# Fitting a minibinder to the thioesterase PaaI

How does a small protein grip a surface that is partly oily, partly polar and partly charged? This site on the bacterial acyl-coenzyme A thioesterase PaaI poses that problem. Its strands and neighbouring loops mix leucine and aromatic rings with threonines, histidines and lysines, so a binder must cover nonpolar atoms while leaving polar groups with suitable partners.

Target sequence: MKPEGKTIKLFEKDRFATENGAVIEEVDHLYAKCTMPLEARHRNAMGAVMGGAYFTLADFAFAVAANWQEIGTVSLHSDIAYLGAAKGDTLIAEAFCVKNGKTTSYYRVEVKDELGNLAVVVHTTGFRKAK

Starting minibinder, 65 residues: DPPQTVTIQVVEFDDDGDVVDFRREERVVESDEELRALVDAHEAALGPNAEALFILPNGEVVEPN

Modelled complex:
Amino acid sequence: MKPEGKTIKLFEKDRFATENGAVIEEVDHLYAKCTMPLEARHRNAMGAVMGGAYFTLADFAFAVAANWQEIGTVSLHSDIAYLGAAKGDTLIAEAFCVKNGKTTSYYRVEVKDELGNLAVVVHTTGFRKAK
Amino acid sequence: DPPQTVTIQVVEFDDDGDVVDFRREERVVESDEELRALVDAHEAALGPNAEALFILPNGEVVEPN
Repeated sequence: MKPEGKTIKLFEKDRFATENGAVIEEVDHLYAKCTMPLEARHRNAMGAVMGGAYFTLADFAFAVAANWQEIGTVSLHSDIAYLGAAKGDTLIAEAFCVKNGKTTSYYRVEVKDELGNLAVVVHTTGFRKAK
Repeated sequence: DPPQTVTIQVVEFDDDGDVVDFRREERVVESDEELRALVDAHEAALGPNAEALFILPNGEVVEPN
């Protein structure tokens, strides 16, 4: 359940995510849990978390879930629903596989704060080359 | 059976396995029978270089027969 050093190294160069504070907390078969401590750079002038910060973490969690056991899955399509504002200081994203097909897959990513408020849901269609 | 909106995603790829098209549409179905007919018709029309996903409003994916 804890990510091994090999898994951490696999994603450490996803710098758009990791330099914005994304961290892998947990992995399992077609599953990942990732966190992002919130800082001023994630917030707009009004103090609200920017939509891009939510999506960056959600996309990172998807990539980890889909690729930590076998590399080859990329995002083909994502939709994001902004359900509410995070009120805590840390975002927590969990990626769940809904379907893992031969060339496509479908994931649900839930983003909450550490207080349990559900802020965002992303649904992502993954693509992997059949070969 | 209340009406529900089914999201249909179709991916087409070339002979090398690379994606060449992606389509997304929504269709309203008014029964489980209509849902199954929609799924079966799309699956029957797919070529060897295409795949479809049928997604229900609750986020579940309809499995092919």

All structures and binding outcomes here are computed by a model, not measured. Each variant is made from the best design so far and compared with it.

## Isoleucine 55 to alanine

Is binding to PaaI preserved in the isoleucine 55 to alanine variant?

Result: Yes, predicted binding is essentially preserved. Ile55, in the binder's third strand, rests against target Tyr106, and the much smaller alanine still reaches that ring. With no gain, Ile55 stays.

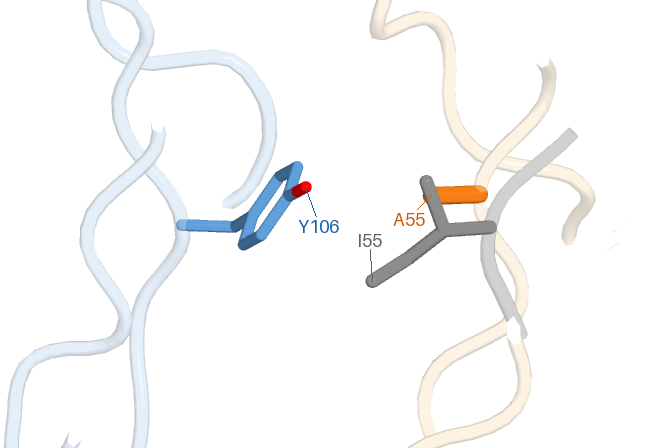
Isoleucine 55 to alanine beside target Tyr106, with the old side chain gray, the new one orange and the target blue. The close-ups each come from a single predicted structure, whose polar contacts are dashed; some don't hold up in repeat predictions, and the text doesn't count them.

## Isoleucine 55 to threonine

Statement: changing isoleucine 55 to threonine would impair recognition. True?

Result: Not true; modelled recognition stays steady. Threonine keeps the contact with target Tyr106, and binder Arg24 now meets target His77. Position 55 seems to tolerate smaller side chains, even polar ones, but the substitution is not carried forward.

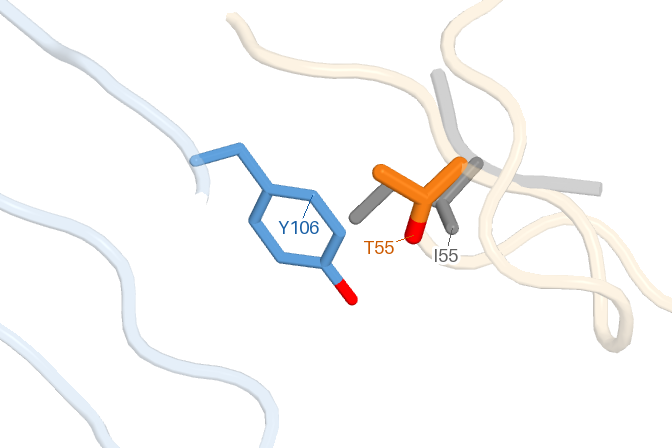
Isoleucine 55 to threonine beside target Tyr106.

## Proline 64 to lysine

Please excuse the basic question, but what does proline 64 to lysine do to affinity?

Result: It leaves predicted affinity about the same. This binder loop proline only grazes target Lys99, and lysine finds no lasting partner, suggesting a peripheral position. Pro64 stays.

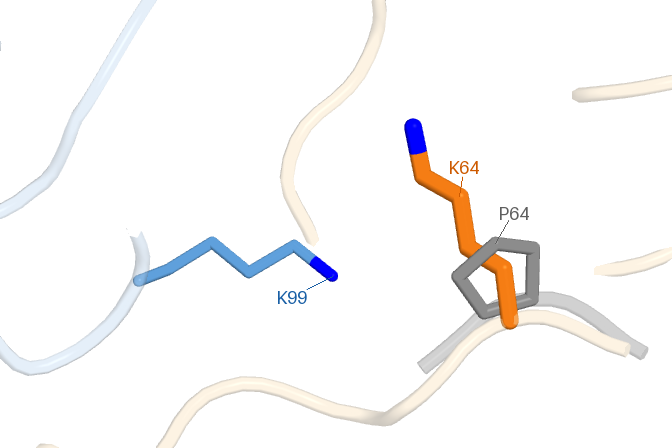
Proline 64 to lysine near target Lys99.

## Valine 19 to leucine and glycine 59 to histidine

Is binding preserved with valine 19 to leucine and glycine 59 to histidine?

Result: Preserved and improved, the model predicts. Both positions lie in binder loops. Leu19 touches target Leu76 and Phe127, as valine does. Where Gly59 merely brushes target Val98 and Tyr106, histidine hydrogen-bonds to Tyr106 and leans on target His123. Binder Val11 also gains contact with target Phe127. This variant alone cannot divide the credit, and both substitutions are carried forward.

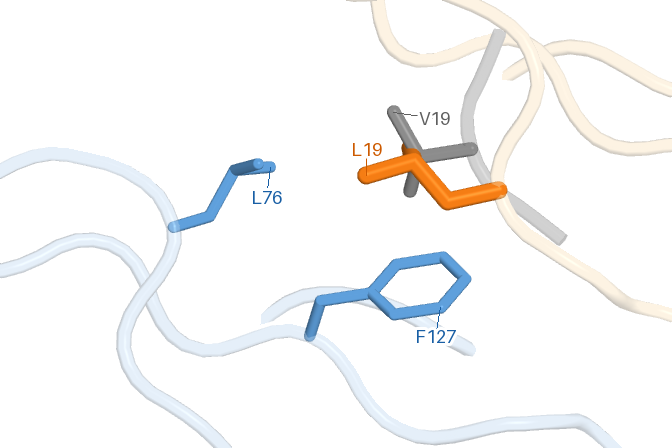
Valine 19 to leucine with target Leu76 and Phe127.

## Leucine 19 to proline

Statement: leucine 19 to proline would impair recognition. True?

Result: True, predicted recognition is severely impaired. Proline still touches target Leu76 and Phe127, but binder Val11 loses target Thr104 and Phe127, and binder Glu51 loses its hydrogen bond to the Thr104 backbone. New contacts, including a salt bridge from binder Arg24 to target Asp79, do not compensate. Proline's rigid backbone may distort the loop. Leu19 stays.

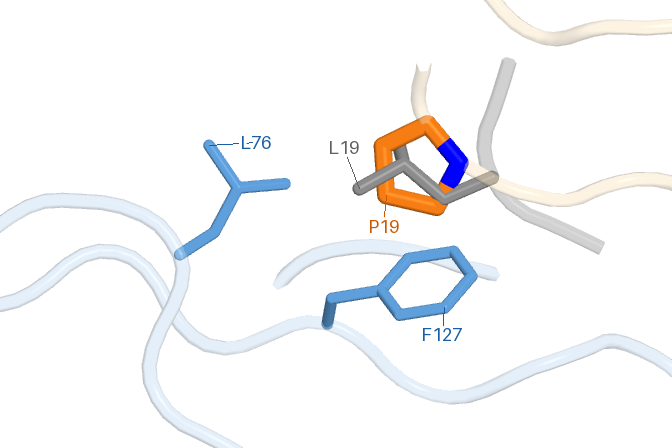
Leucine 19 to proline with target Leu76 and Phe127.

## Phenylalanine 13 to tyrosine

What does phenylalanine 13 to tyrosine do to affinity?

Result: It raises predicted affinity. Phe13, in the binder's first strand, lies against target Thr103 and Phe127. Tyrosine contacts target Thr103 and Ala130 and hydrogen-bonds to Lys102, so its added hydroxyl probably suits this polar loop. Binder Gly17 and Glu51 gain hydrogen bonds to the target backbone at Ala130 and Lys102, respectively, and binder Arg24 meets target His77. Although binder Val11 and Leu19 let go of target Leu76, Tyr13 joins the best design so far.

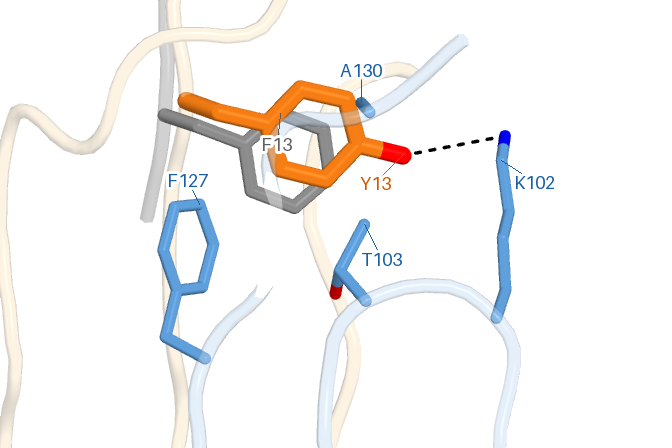
Phenylalanine 13 to tyrosine among target Lys102, Thr103, Phe127 and Ala130.

## Leucine 19 to valine and valine 61 to tryptophan

Is binding preserved with leucine 19 to valine and valine 61 to tryptophan?

Result: No, predicted binding is greatly reduced. Beforehand, these binder loop residues touch the target at Phe127 (Leu19) and at Lys99 and Tyr106 (Val61). The variant cannot be placed reliably, so its contacts are unknown. Since the starting design accommodates Val19, tryptophan's bulk is a plausible but unproven cause. Neither substitution is kept.

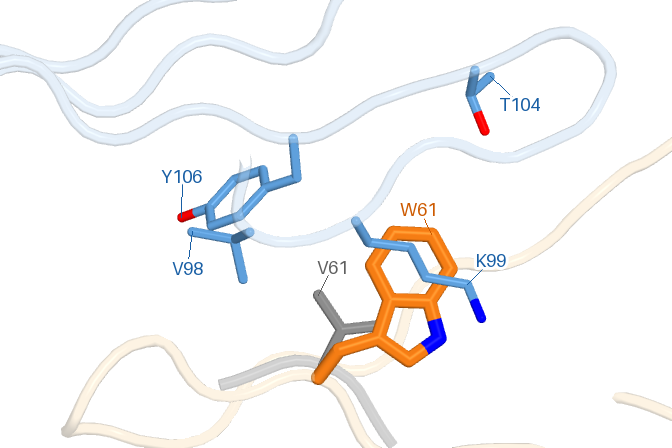
Valine 61 to tryptophan with target Val98, Lys99, Thr104 and Tyr106.

## Histidine 59 to serine

Statement: histidine 59 to serine would impair recognition. True?

Result: True, computed recognition falls sharply. In the best design so far, His59 hydrogen-bonds to both target Tyr106 and His123. Serine keeps only His123 and is presumably too short to span the pair. Binder Tyr13 and Glu51 also lose their hold on target Lys102, despite some added packing elsewhere. His59 stays.

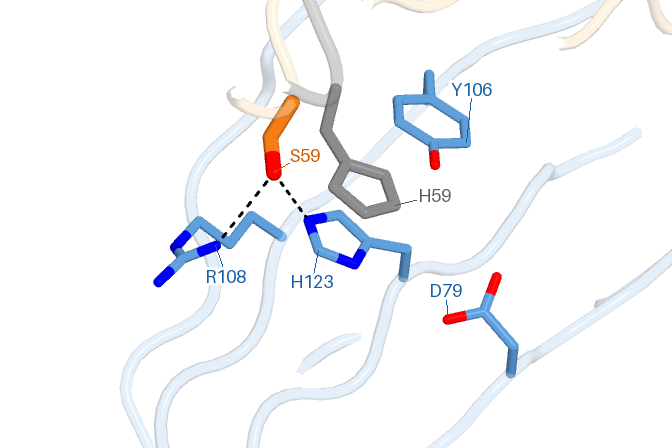
Histidine 59 to serine with target Asp79, Tyr106, Arg108 and His123.

## Leucine 53 to arginine

What happens to affinity on changing leucine 53 to arginine?

Result: Predicted affinity drops steeply. Leu53, in the binder's third strand, sits against target Thr104. Arginine keeps that contact and adds hydrogen bonds to it, yet binder Tyr13 and Glu51 lose target Lys102. A long, positive side chain may unsettle this lysine-rich region. Leu53 stays.

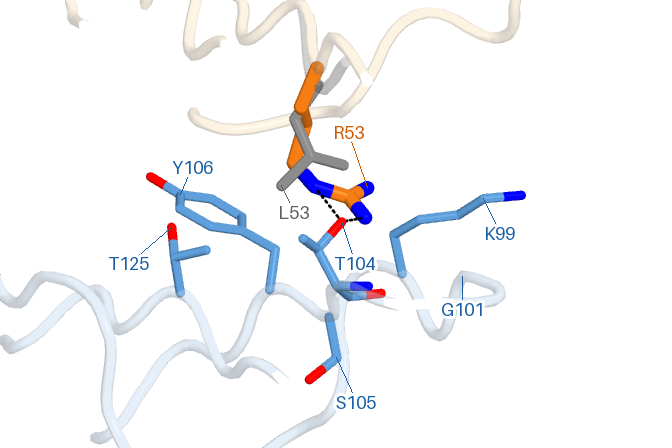
Leucine 53 to arginine near target Lys99, Thr104 and Tyr106.

## Phenylalanine 22 to serine

Is binding preserved in the phenylalanine 22 to serine variant?

Result: No, it is predicted to be much weaker. Phe22, in the binder's second strand, covers target Leu76 and His77. With serine, the model finds no convincing arrangement of the complex, probably because a small polar group cannot replace the ring's broad surface. Phe22 stays.

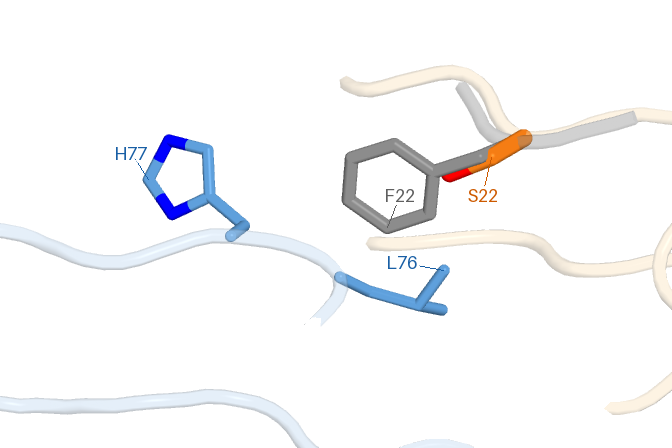
Phenylalanine 22 to serine, laid onto the earlier design's pose, with target Leu76 and His77.

## Aspartate 18 to glutamine and arginine 24 to valine

Statement: aspartate 18 to glutamine with arginine 24 to valine would impair recognition. True?

Result: True, modelled recognition is impaired. Neutral glutamine gives up the salt bridge between the binder's loop Asp18 and target Lys129, while valine, in the second strand, loses arginine's contact with target His77. Hydrogen bonds to target Lys102 and Ala130 also disappear. Either substitution could be responsible, and neither is kept.

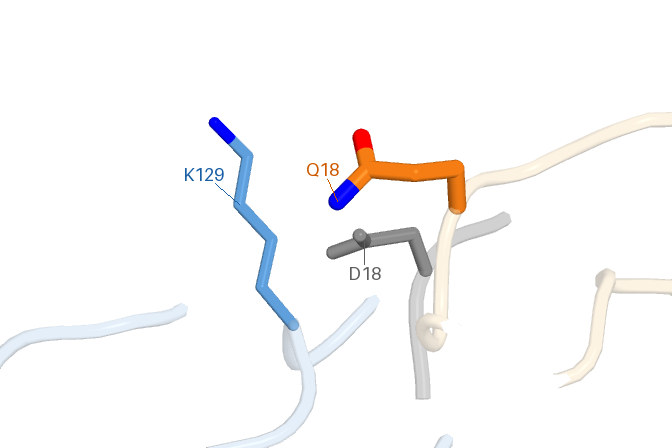
Aspartate 18 to glutamine beside target Lys129.

## Histidine 59 to glycine

What does returning histidine 59 to glycine do to affinity?

Result: It greatly reduces predicted affinity. Glycine only skims the target, losing the hydrogen bonds to Tyr106 and His123. This reversal isolates His59 and suggests that it contributes to the earlier paired gain. It is retained.

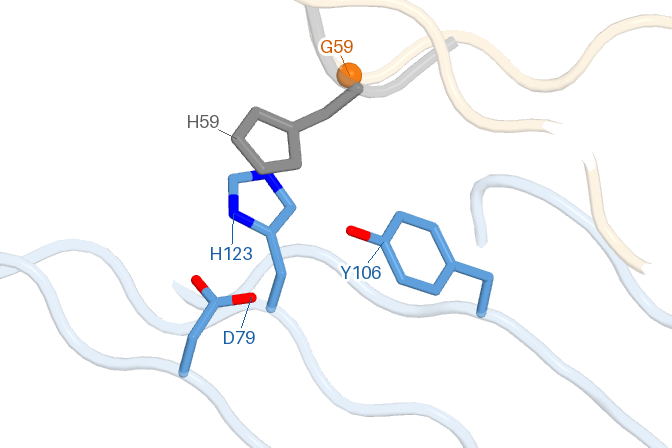
Histidine 59 to glycine with target Asp79, Tyr106 and His123.

## Glutamine 9 to glutamate

Is binding preserved in the glutamine 9 to glutamate variant?

Result: Preserved and improved, by prediction. This residue in the binder's first strand keeps its hydrogen bond to target Thr125 and now also nestles against it. Binder Arg24 gains a hydrogen bond to target His77. Glutamate is similar in size but negatively charged, and may be the better hydrogen-bond acceptor here. Glu9 is carried forward.

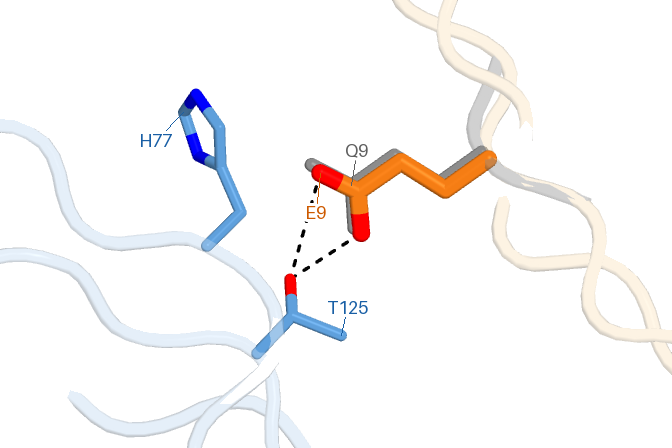
Glutamine 9 to glutamate with target His77 and Thr125.

## Leucine 19 to tryptophan and arginine 24 to serine

Statement: leucine 19 to tryptophan with arginine 24 to serine would impair recognition. True?

Result: True, recognition is expected to suffer badly. Binder Leu19 touches target Phe127 and binder Arg24 bonds to target His77, but the variant yields no dependable complex. Crowding by tryptophan, serine's short reach, or both could explain it. Neither is kept.

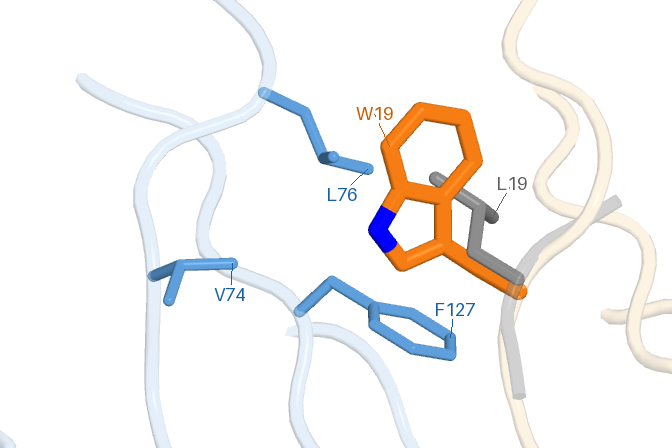
Leucine 19 to tryptophan, overlaid on the earlier design's pose, with target Val74, Leu76 and Phe127.

## Arginine 24 to lysine

A basic question: what does arginine 24 to lysine do to affinity?

Result: It lowers computed affinity sharply. Lysine remains positive and still touches target His77, but the hydrogen bond is gone, and binder Glu9 loses its packing against target Thr125. Charge alone seems insufficient; arginine's reach and flat, hydrogen-bonding tip probably matter. Arg24 stays.

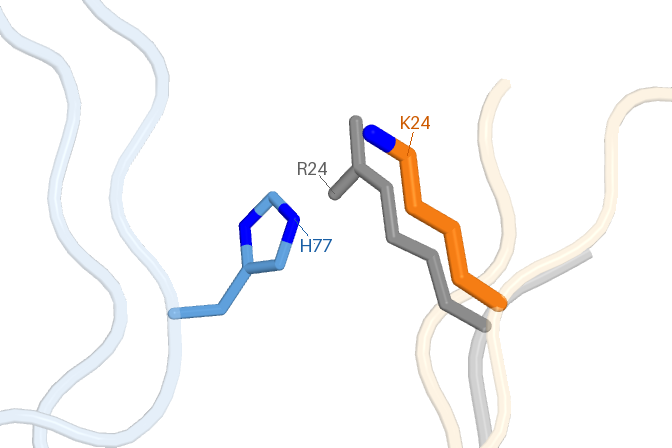
Arginine 24 to lysine beside target His77.

## Glutamate 63 to arginine

Is binding preserved in the glutamate 63 to arginine variant?

Result: No, predicted binding is far weaker. Glu63, in a binder loop, lies against target Lys99 and forms a salt bridge with it. The arginine variant has no trustworthy placement, plausibly because attraction turns into repulsion. Glu63 stays.

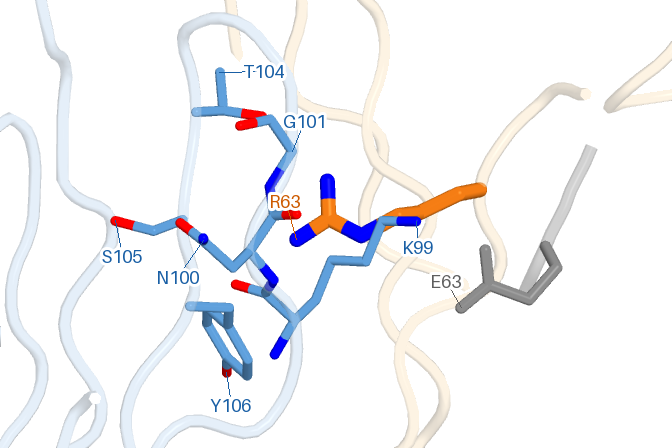
Glutamate 63 to arginine, superimposed on the earlier design's pose, near target Lys99, Asn100 and Tyr106.

## Arginine 24 to phenylalanine and leucine 53 to isoleucine

Statement: arginine 24 to phenylalanine with leucine 53 to isoleucine would impair recognition. True?

Result: True, predicted recognition declines. Phenylalanine touches target His77 without arginine's hydrogen bond, while isoleucine keeps leucine's contact with target Thr104. Binder Glu9, Tyr13 and Glu63 each lose some packing. The missing bond may matter, but the two effects cannot be separated. Neither substitution is kept.

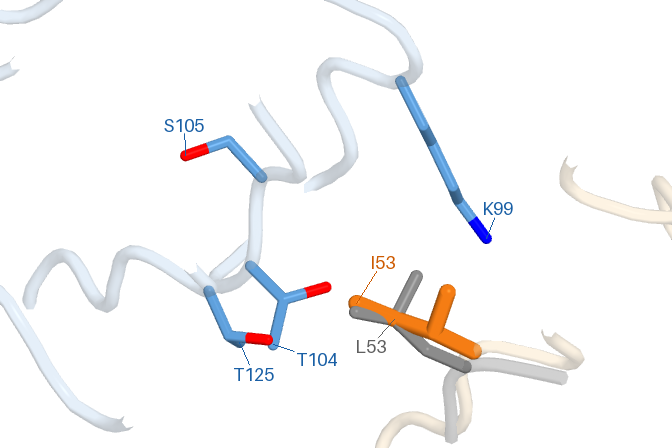
Leucine 53 to isoleucine with target Lys99, Thr104, Ser105 and Thr125.

## Arginine 24 to asparagine and isoleucine 55 to arginine

What do arginine 24 to asparagine and isoleucine 55 to arginine do to affinity?

Result: They cut predicted affinity severely. The original residues contact target His77 and Tyr106, respectively, but the variant's position is too uncertain for contacts to explain the loss. Asparagine may be too short, or the new arginine hard to accommodate. Neither is kept.

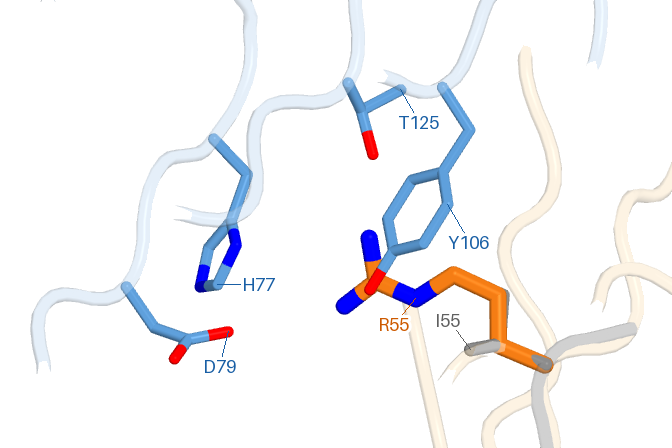
Isoleucine 55 to arginine, laid onto the earlier design's pose, with target His77, Asp79, Tyr106 and Thr125.

## What does PaaI want from a binder?

The best design overall combines glutamine 9 to glutamate, phenylalanine 13 to tyrosine, valine 19 to leucine and glycine 59 to histidine. Its predicted binding is far better than the starting design's, and its interface is confidently modelled.

Final sequence: DPPQTVTIEVVEYDDDGDLVDFRREERVVESDEELRALVDAHEAALGPNAEALFILPNHEVVEPN

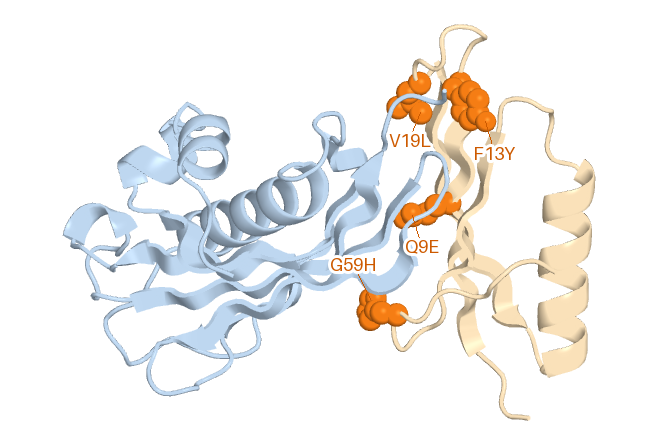
The final complex, with the target pale blue, the binder pale orange and side chains that differ from the start as orange spheres.

The predictions favor binder side chains that both pack and hydrogen-bond: Glu9 at target Thr125, Tyr13 at the target's Lys102 loop, Arg24 at target His77, and His59 across target Tyr106 and His123. Each is supported by a single substitution.

They also favor nonpolar cover, notably binder Phe22 over target Leu76 and His77. Medium-sized aliphatic residues complete it: Leu19 on target Phe127, Leu53 on target Thr104, and Val61 on target Lys99 and Tyr106. Acidic residues appear to suit the target's lysines, with binder Glu63 facing Lys99 and, less certainly, binder Asp18 facing Lys129. Binder Val11, Gly17 and Glu51 also make contacts but are untested. Position 55 tolerates alanine or threonine, and position 64 lysine.

The predictions disfavor proline at binder position 19, serine at 22, lysine at 24, serine or glycine at 59, and arginine at 53 or 63. Tryptophan at 19 or 61 and arginine at 55 are suspect, though tested only alongside other substitutions. On this surface, a new hydrogen bond appears to help most when the surrounding polar contacts survive.